# Substitutions in a minibinder against a Bacillales phosphoesterase

The target is a phosphoesterase from Bacillales.

Target sequence: MKLLVVSDSHGLENELQIISERHPEAEMLIHCGDSELEMTHLAMTGYQGVAGNCDWPGAGYPNDRIIDLEDGAMKVFVTHGHLYNVKMTEMNLIYKAEEVGANLVCFGHTHYAGSEQTNGMIVLNPGSIRMPRGRKEPTYALLDWDRSKRQLSLEFYTPKGEKVSALGAVYQL

Starting binder: QDYREIIDNLSEEQKWYLMDILDYQMDYLHRILKDSDDKEDKKELKKQLEILIEIWRYVREKA

Co-folded model of the target and the binder:
């Protein structure tokens, strides 16, 4: 099962559509907030989005999403992160994700692309497709969940579709 | 005097720093808004957020 994770697009429209069309095999499209677009905007078609700190309060997004994949075999917690003070620490985000029983946490806000495994959970920031921090490359992530192996593979790409191999990872749940 | 003229004259580094300052304040207001039960307080918080978001988006366009 493949998941596409994008974040912090900050008003970009065409790039969201190009990215979704590049990965037709993705069964789930996630946006971790700060699209600066209303939830019903055509560029957000197919994306399950959350509200970021730069989204209008009335843009229509929930603050968080809890997504059950494959009849509960994988639970994904999606948030922007601003409500959990992620610029200072990931501790509050991790506590919330444990409370809801998440296996995968997708968040944004910091614009720092990367992933790690902590307390058995995979914690992913896809970075920003517009305004990267830490690295020069704008990024998004494509995830491959293998239920039989309980293995999550992550690859990062630029909006132009170039792989950022240094950010790739494989995790065992 | 229009704050946009002031922003236009900031360096690239100063614009990024200003966006970081605005982010901290927006995050703080969002957390208060989530925990608020008072409709009048929520209305004022949303108004303040809309002002900060507008300024942040302007800085982003000029960065």

All structures and binding outcomes here come from computed models of the interface, not from measurement.

## I53T, R57Y, R60V and E61M

Q: Binder I53 rests on target C54 and W56. Binder R57 and R60 form salt bridges with target E36, as binder E61 does with target R130. Is this candidate predicted to bind worse than the starting design?

A: Yes, far worse, and it has no reliable placement on the target. Removing three charge pairs is a likely cause. The starting design remains the current lead.

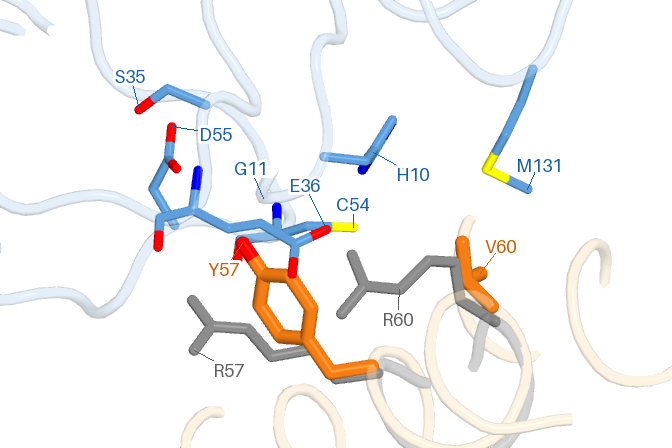
R60V and R57Y are overlaid on the earlier pose, with old side chains gray, new ones orange and target residues, including H10 and E36, blue. Each close-up shows one of several predicted models, with close polar atoms joined by dashes; a bond that most other predictions lack is treated as absent in the text.

## D23G and I53T

Q: Binder D23 hydrogen-bonds to target N53 and pairs with target K87, while binder I53 touches target C54 and W56. Would D23G with I53T likely compromise the binder's hold?

A: Yes, severely, according to the prediction. No convincing complex forms. Glycine removes a polar side chain and may loosen the helix, while threonine offers less nonpolar surface. Either could be responsible.

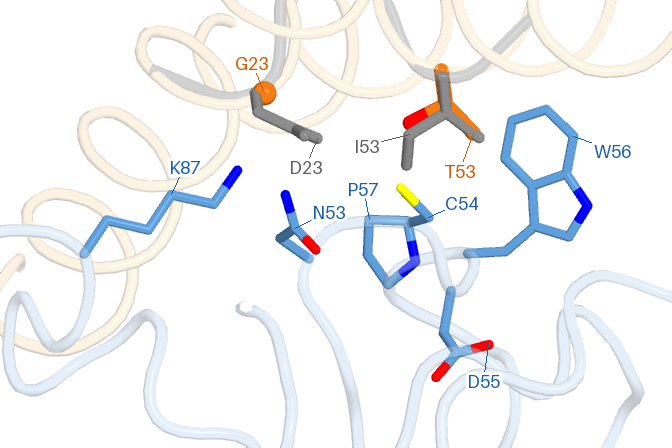
I53T and D23G are overlaid on the earlier pose near target N53, C54, W56 and K87.

## M19I and D27N

Q: Binder M19 lies against target M131, and binder D27 hydrogen-bonds to target N53 and H109. What is the net effect of M19I with D27N?

A: A large predicted loss in binding, with no dependable bound arrangement. Asparagine keeps aspartate's size but trades a charged acceptor for a neutral donor, which may disrupt those bonds. Branched isoleucine may also fit poorly.

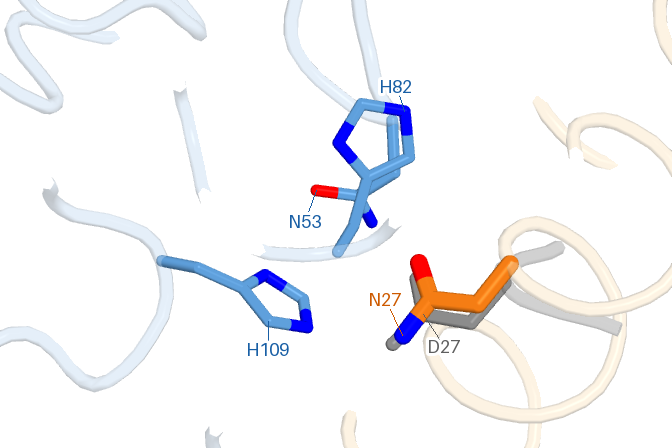
D27N is shown with target N53, H82 and H109.

## K34E and E50K

Q: Binder K34 touches target L83, and binder E50 touches target W56. What happens to binding when the binder carries K34E and E50K?

A: Predicted binding improves, and both substitutions enter the current lead. Binder E34 keeps its contact and adds a hydrogen bond to target N63, while binder K50 spans target W56 and P57. The new acceptor, lysine's long aliphatic stem or both may account for the gain.

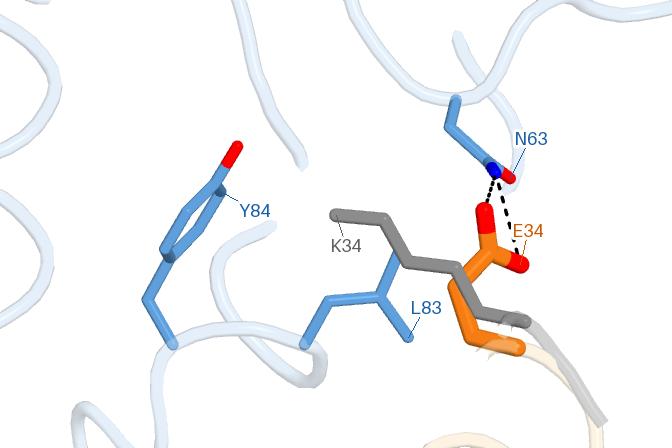
K34E is shown with target N63, L83 and Y84.

## N9K and I32E

Q: Binder N9, in helix 1, and I32, in helix 2, make no lasting target contact. Is this candidate expected to bind worse than the current lead?

A: No, they are comparable. Neither new side chain engages the target, which probably explains the tie. Neither substitution is kept.

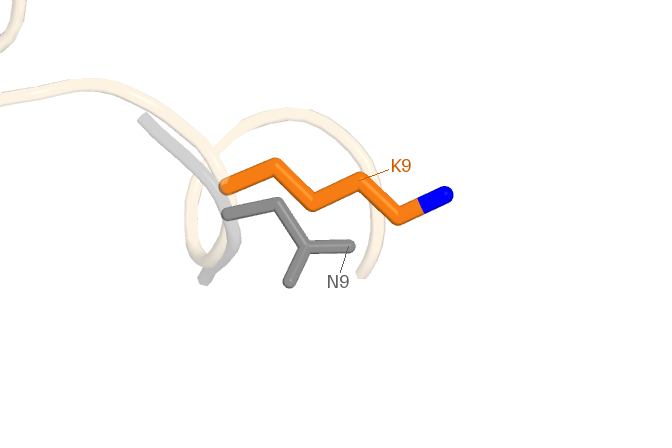
N9K is shown with no target residue close enough to draw.

## D23G, R57K and R60Y

Q: Binder D23 pairs with target K87. Binder R57 and R60 pair with target E36 and bond to the target backbone at C54 and H10, respectively. Would these substitutions likely compromise the hold?

A: Yes, the predicted hold is far weaker, and the binder's position becomes uncertain. Lysine preserves one positive charge, apparently too little to offset the other changes.

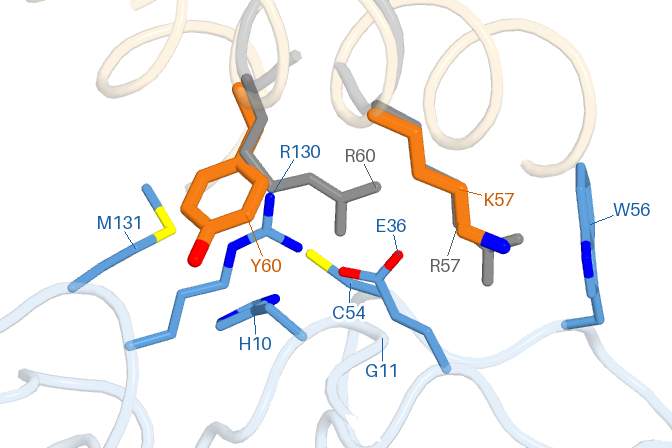
R60Y and R57K are overlaid on the earlier pose near target H10, E36 and C54.

## D27S, R60E and E61L

Q: Binder D27 bonds to target N53 and H109, while binder R60 and E61 pair with target E36 and R130, respectively. What is the net effect of replacing all three?

A: A large loss in modelled binding. Binder S27 retains only the bond to target H109, and binder L61 disengages. Binder E60 gains a salt bridge to target R130 but sits near the negative target E36, so repulsion may compound the lost contacts.

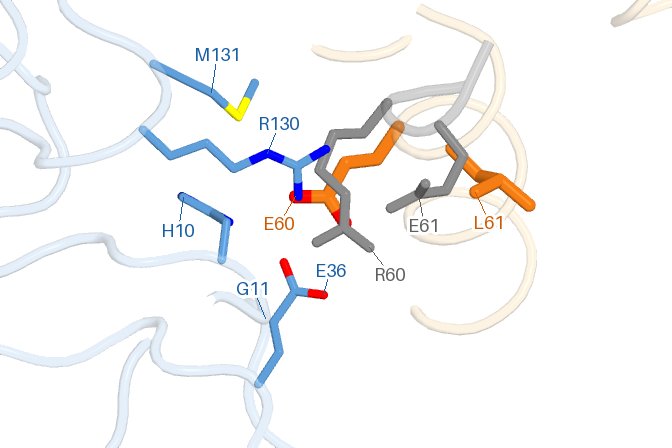
R60E and E61L are shown with target H10, E36 and R130.

## E12N, D23S, H30W and R31Q

Q: Binder E12 has no steady partner, and binder D23 engages target N53 and K87. Binder H30 and R31 bond to the target backbone at N53 and H82, respectively. What happens to binding in this candidate?

A: It is predicted to improve, and all four substitutions are carried forward. Binder S23 hydrogen-bonds to both old partners, W30 and Q31 keep the backbone bonds, and W30 also reaches target P57. Binder Y24 now touches target K87, and binder M26 meets target N53 and C54. Tryptophan plausibly helps by adding surface while retaining a donor, though its share is not isolated.

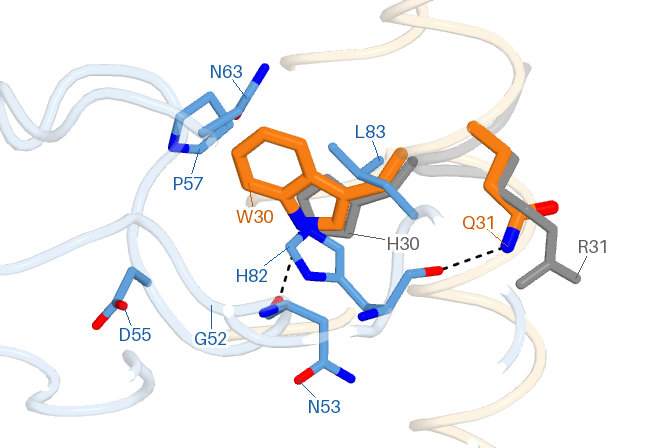
H30W and R31Q are shown with target N53, P57, H82 and L83.

## W16I, D27G, R57I and R60P

Q: Binder W16 lies against target M131 and R133, binder D27 bonds to target N53 and H109, and both arginines pair with target E36. Is this candidate predicted to bind worse than the current lead?

A: Yes, far worse, with no trustworthy docking. Several polar anchors disappear together, and glycine and proline probably destabilize their helices.

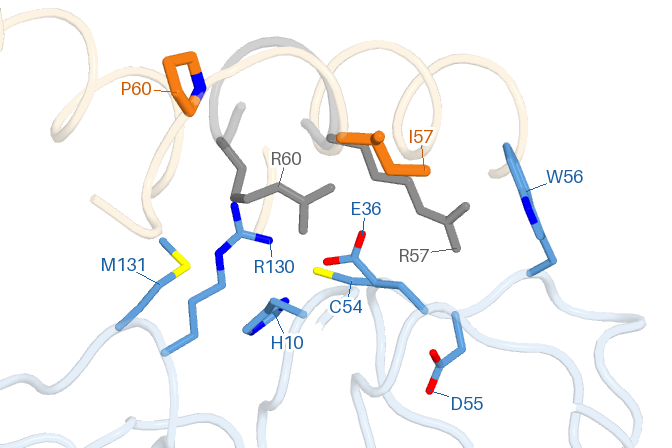
R60P and R57I are overlaid on the earlier pose near target H10, E36 and C54.

## D27S, I53M, E54Y and R60L

Q: Binder D27 bonds to target N53 and H109, binder I53 and E54 touch target W56, and binder R60 pairs with target E36. Would these substitutions likely compromise the hold?

A: Yes, the modelled hold weakens greatly. Binder M53 adds contact with target D55 and binder L60 touches target H10 and M131, but the binder's S27 loses both hydrogen bonds and its Y54 disengages. Nonpolar contact seems a poor replacement for the polar links.

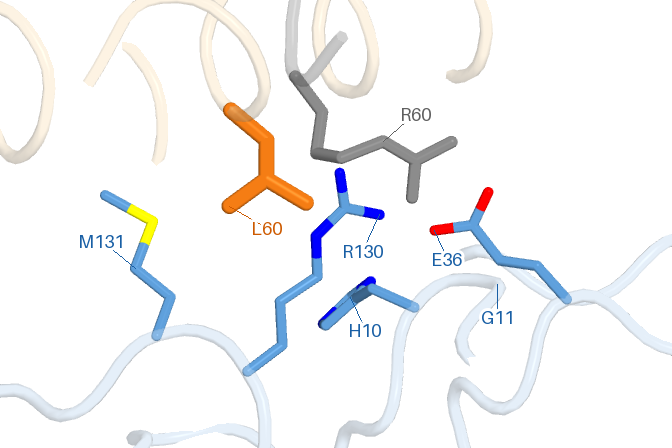
R60L is shown with target H10, E36 and M131.

## R4K, Q25R, M26L and W30H

Q: Binder R4 and Q25 lack steady target contacts. Binder M26 touches target N53 and C54, and binder W30 covers target N53, P57 and H82. What is the net effect of these substitutions?

A: A large predicted loss. Binder L26 only grazes its partners, binder H30 misses target P57, and binder R57 loses its backbone bond to target C54. Looser packing around this target loop is a plausible cause.

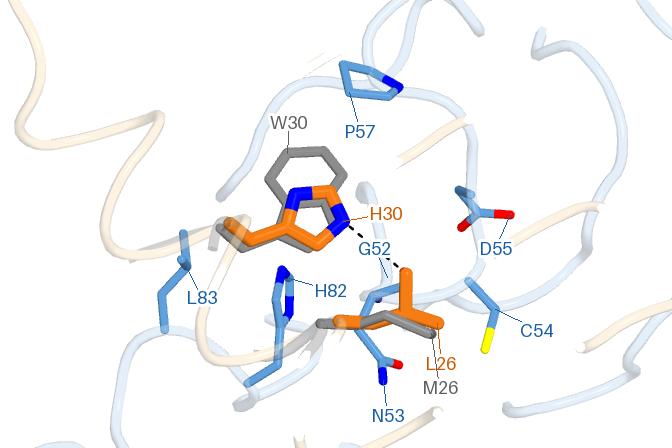
W30H and M26L are shown with target N53, C54, P57 and H82.

## M19H, Y24F, L49M and E54R

Q: Binder M19, Y24, L49 and E54 touch target M131, K87, P57 and W56, respectively. What happens to binding when all four change?

A: Computed binding deteriorates sharply. Binder M49 keeps its contact, but F24 and R54 lose theirs, and H19 merely brushes target M131 and R133. Flexible methionine may suit target M131 better, and target K87 may prefer an oxygen-bearing neighbor.

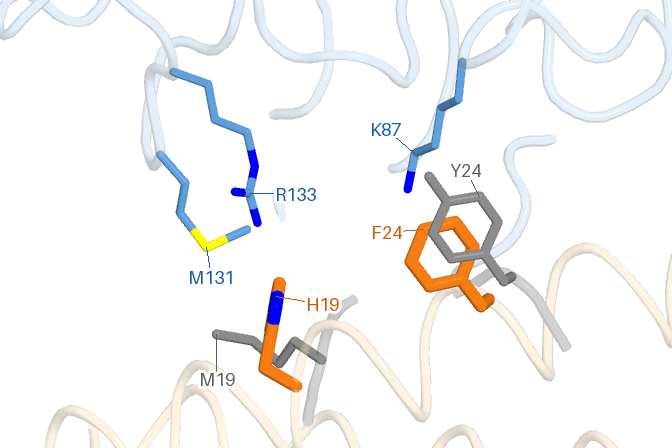
M19H and Y24F are shown with target K87, M131 and R133.

## M19I and D27M

Q: Binder M19 touches target M131, and binder D27 sits among target N53, H82 and H109. Is the candidate with M19I and D27M expected to bind worse than the current lead?

A: Yes, much worse, and no credible complex emerges. Methionine cannot reproduce aspartate's hydrogen bonds. However, M19I accompanies both D27M and D27N, so it could contribute to both losses.

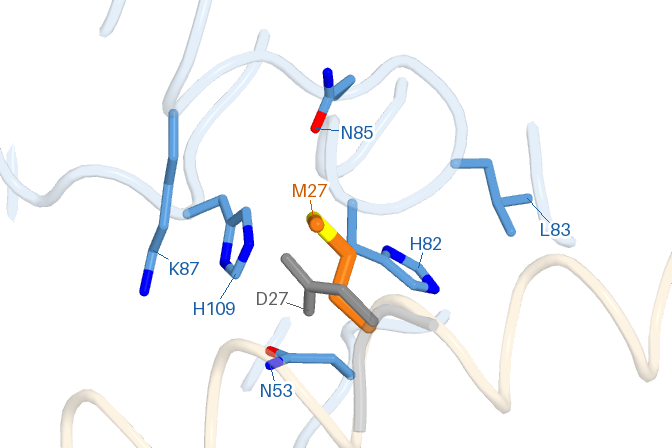
D27M is overlaid on the earlier pose near target N53, H82 and H109.

## D20N, Y24N, K46E and R57Y

Q: Binder D20 and R57 form salt bridges with target R133 and E36, while binder Y24 and K46 touch target K87 and P57, respectively. Would these substitutions likely compromise the hold?

A: Yes, a weaker hold is predicted. Binder N20 and N24 hydrogen-bond to the same partners, E46 keeps its contact, and Y57 still bonds to the backbone of target C54. Losing two salt bridges, along with packing by binder M26 and I53, probably outweighs what remains.

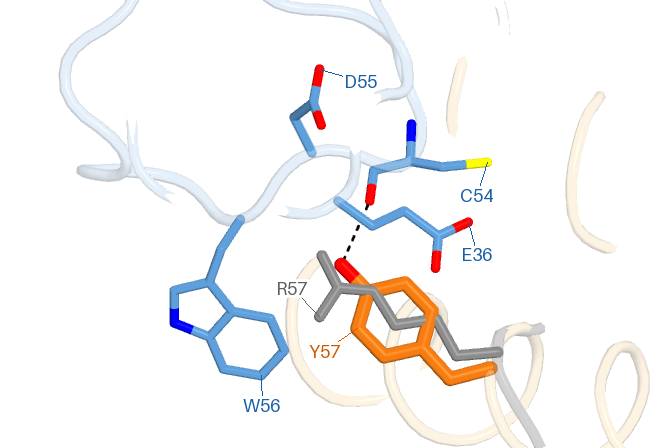
R57Y is shown with target E36, C54 and W56.

## M26F and R57Y

Q: Binder M26 rests on target N53 and C54, and binder R57 engages target E36, C54 and W56. What is the net effect of M26F with R57Y?

A: A large predicted loss, leaving the binder without a clear placement. Tyrosine gives up the salt bridge, yet the previous candidate docks with it, so the rigid phenylalanine may add a problem of fit.

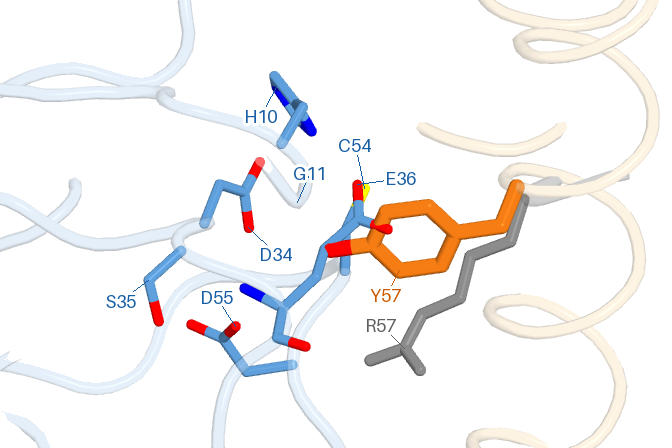
R57Y is overlaid on the earlier pose near target H10, E36 and C54.

## E13P and W56H

Q: Binder E13 has no steady partner, while the binder's W56 lies against target H10, C54 and M131. What happens to binding with E13P and W56H?

A: Predicted binding stays about level, and the current lead is unchanged. Binder H56 touches only target C54. Gains elsewhere, such as binder R60 against target H10, may compensate, but the contacts do not clearly explain the tie.

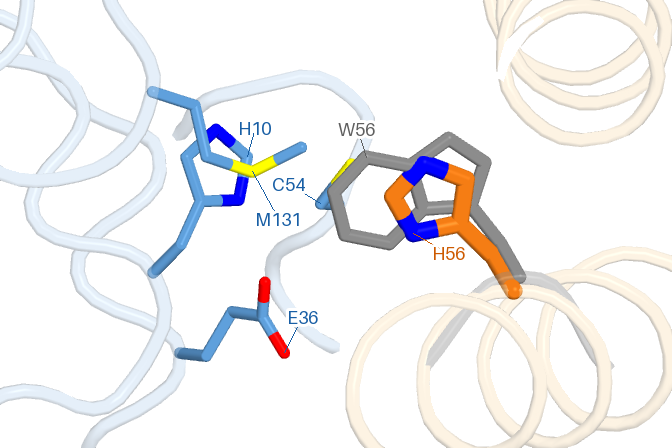
Binder W56H is shown with target H10, C54 and M131.

## Y24L, E34Q, E54I and R57F

Q: Binder Y24 touches target K87, binder E34 bonds to target N63, binder E54 touches target W56, and binder R57 pairs with target E36. Is this candidate predicted to bind worse than the current lead?

A: Yes, far worse, with no well-defined binding mode. Phenylalanine supplies neither arginine's charge nor its hydrogen bonds, a likely cause, although the other substitutions may contribute.

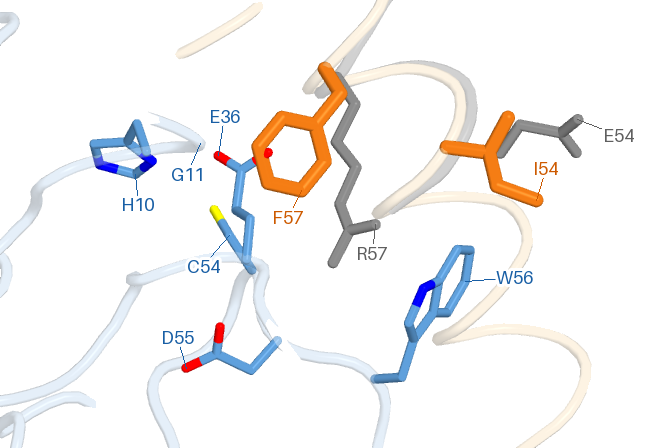
R57F and E54I are overlaid on the earlier pose near target E36, C54 and W56.

## W30Q, W56H and R60E

Q: Binder W30 covers target N53, P57 and H82, binder W56 touches target H10, C54 and M131, and binder R60 pairs with target E36. Would these substitutions likely compromise the hold?

A: Yes, the modelled hold weakens. Binder Q30 adds a hydrogen bond to target H82 but misses target P57, and binder H56 retains only target C54. Binder E60 bonds to target H10 yet sits near target E36. Reduced packing and charge repulsion may both matter.

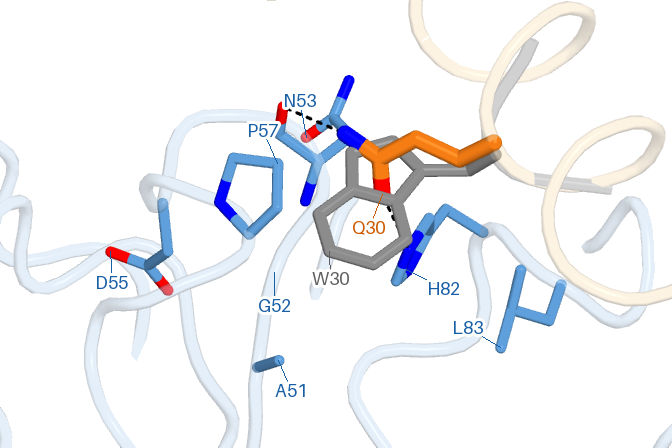
W30Q is shown with target N53, P57 and H82.

## Y24D, K46T and L49I

Q: Binder Y24 touches target K87, while binder K46 and L49 touch target P57. What is the net effect of these substitutions?

A: A predicted gain in binding, and all three are kept. Binder D24 forms a salt bridge with target K87. Binder T46 stays against target P57, which binder I49 only skims. The new charge pair is the likeliest explanation, though it is not tested alone.

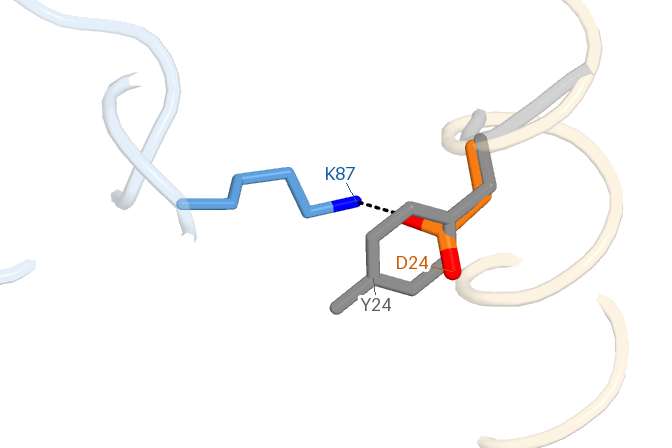
Y24D is shown with target K87.

## What the target wants from a binder

The best design overall carries E12N, D23S, Y24D, H30W, R31Q, K34E, K46T, L49I and E50K, and is predicted to bind far better than the start.

Final binder: QDYREIIDNLSNEQKWYLMDILSDQMDYLWQILEDSDDKEDKKELTKQIKILIEIWRYVREKA

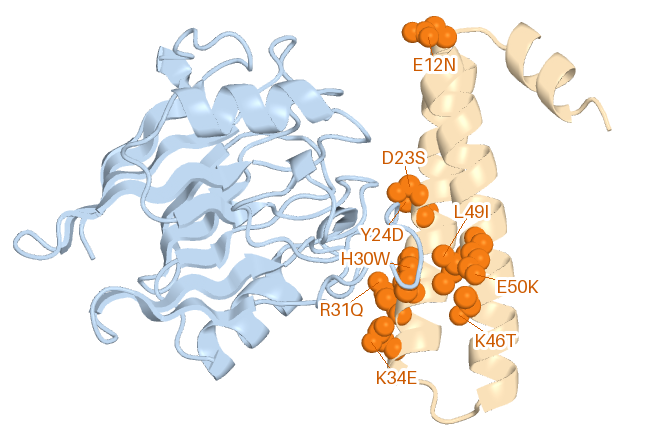
The final complex shows the target in pale blue and the binder in pale orange, with side chains that differ from the start as orange spheres.

Binder helices 2 and 3 carry the interface. Because substitutions come in groups, preferences at single positions are inferences. The predictions favor matched charges: binder arginines at 57 and 60 for target E36, and acids at 20, 24 and 61 for target R133, K87 and R130, respectively. They also favor hydrogen bonds from binder D27 to target N53 and H109, from binder S23 to target N53 and K87, and from binder E34 to target N63.

For packing, they favor binder W30 across target N53, P57 and H82, binder M26 beside target N53, binder I53 on target C54 and W56, and binder W16 and M19 on target M131. They disfavor replacing binder D27, R57 or R60, placing an acid beside target E36, and putting glycine or proline at contact positions within the helices.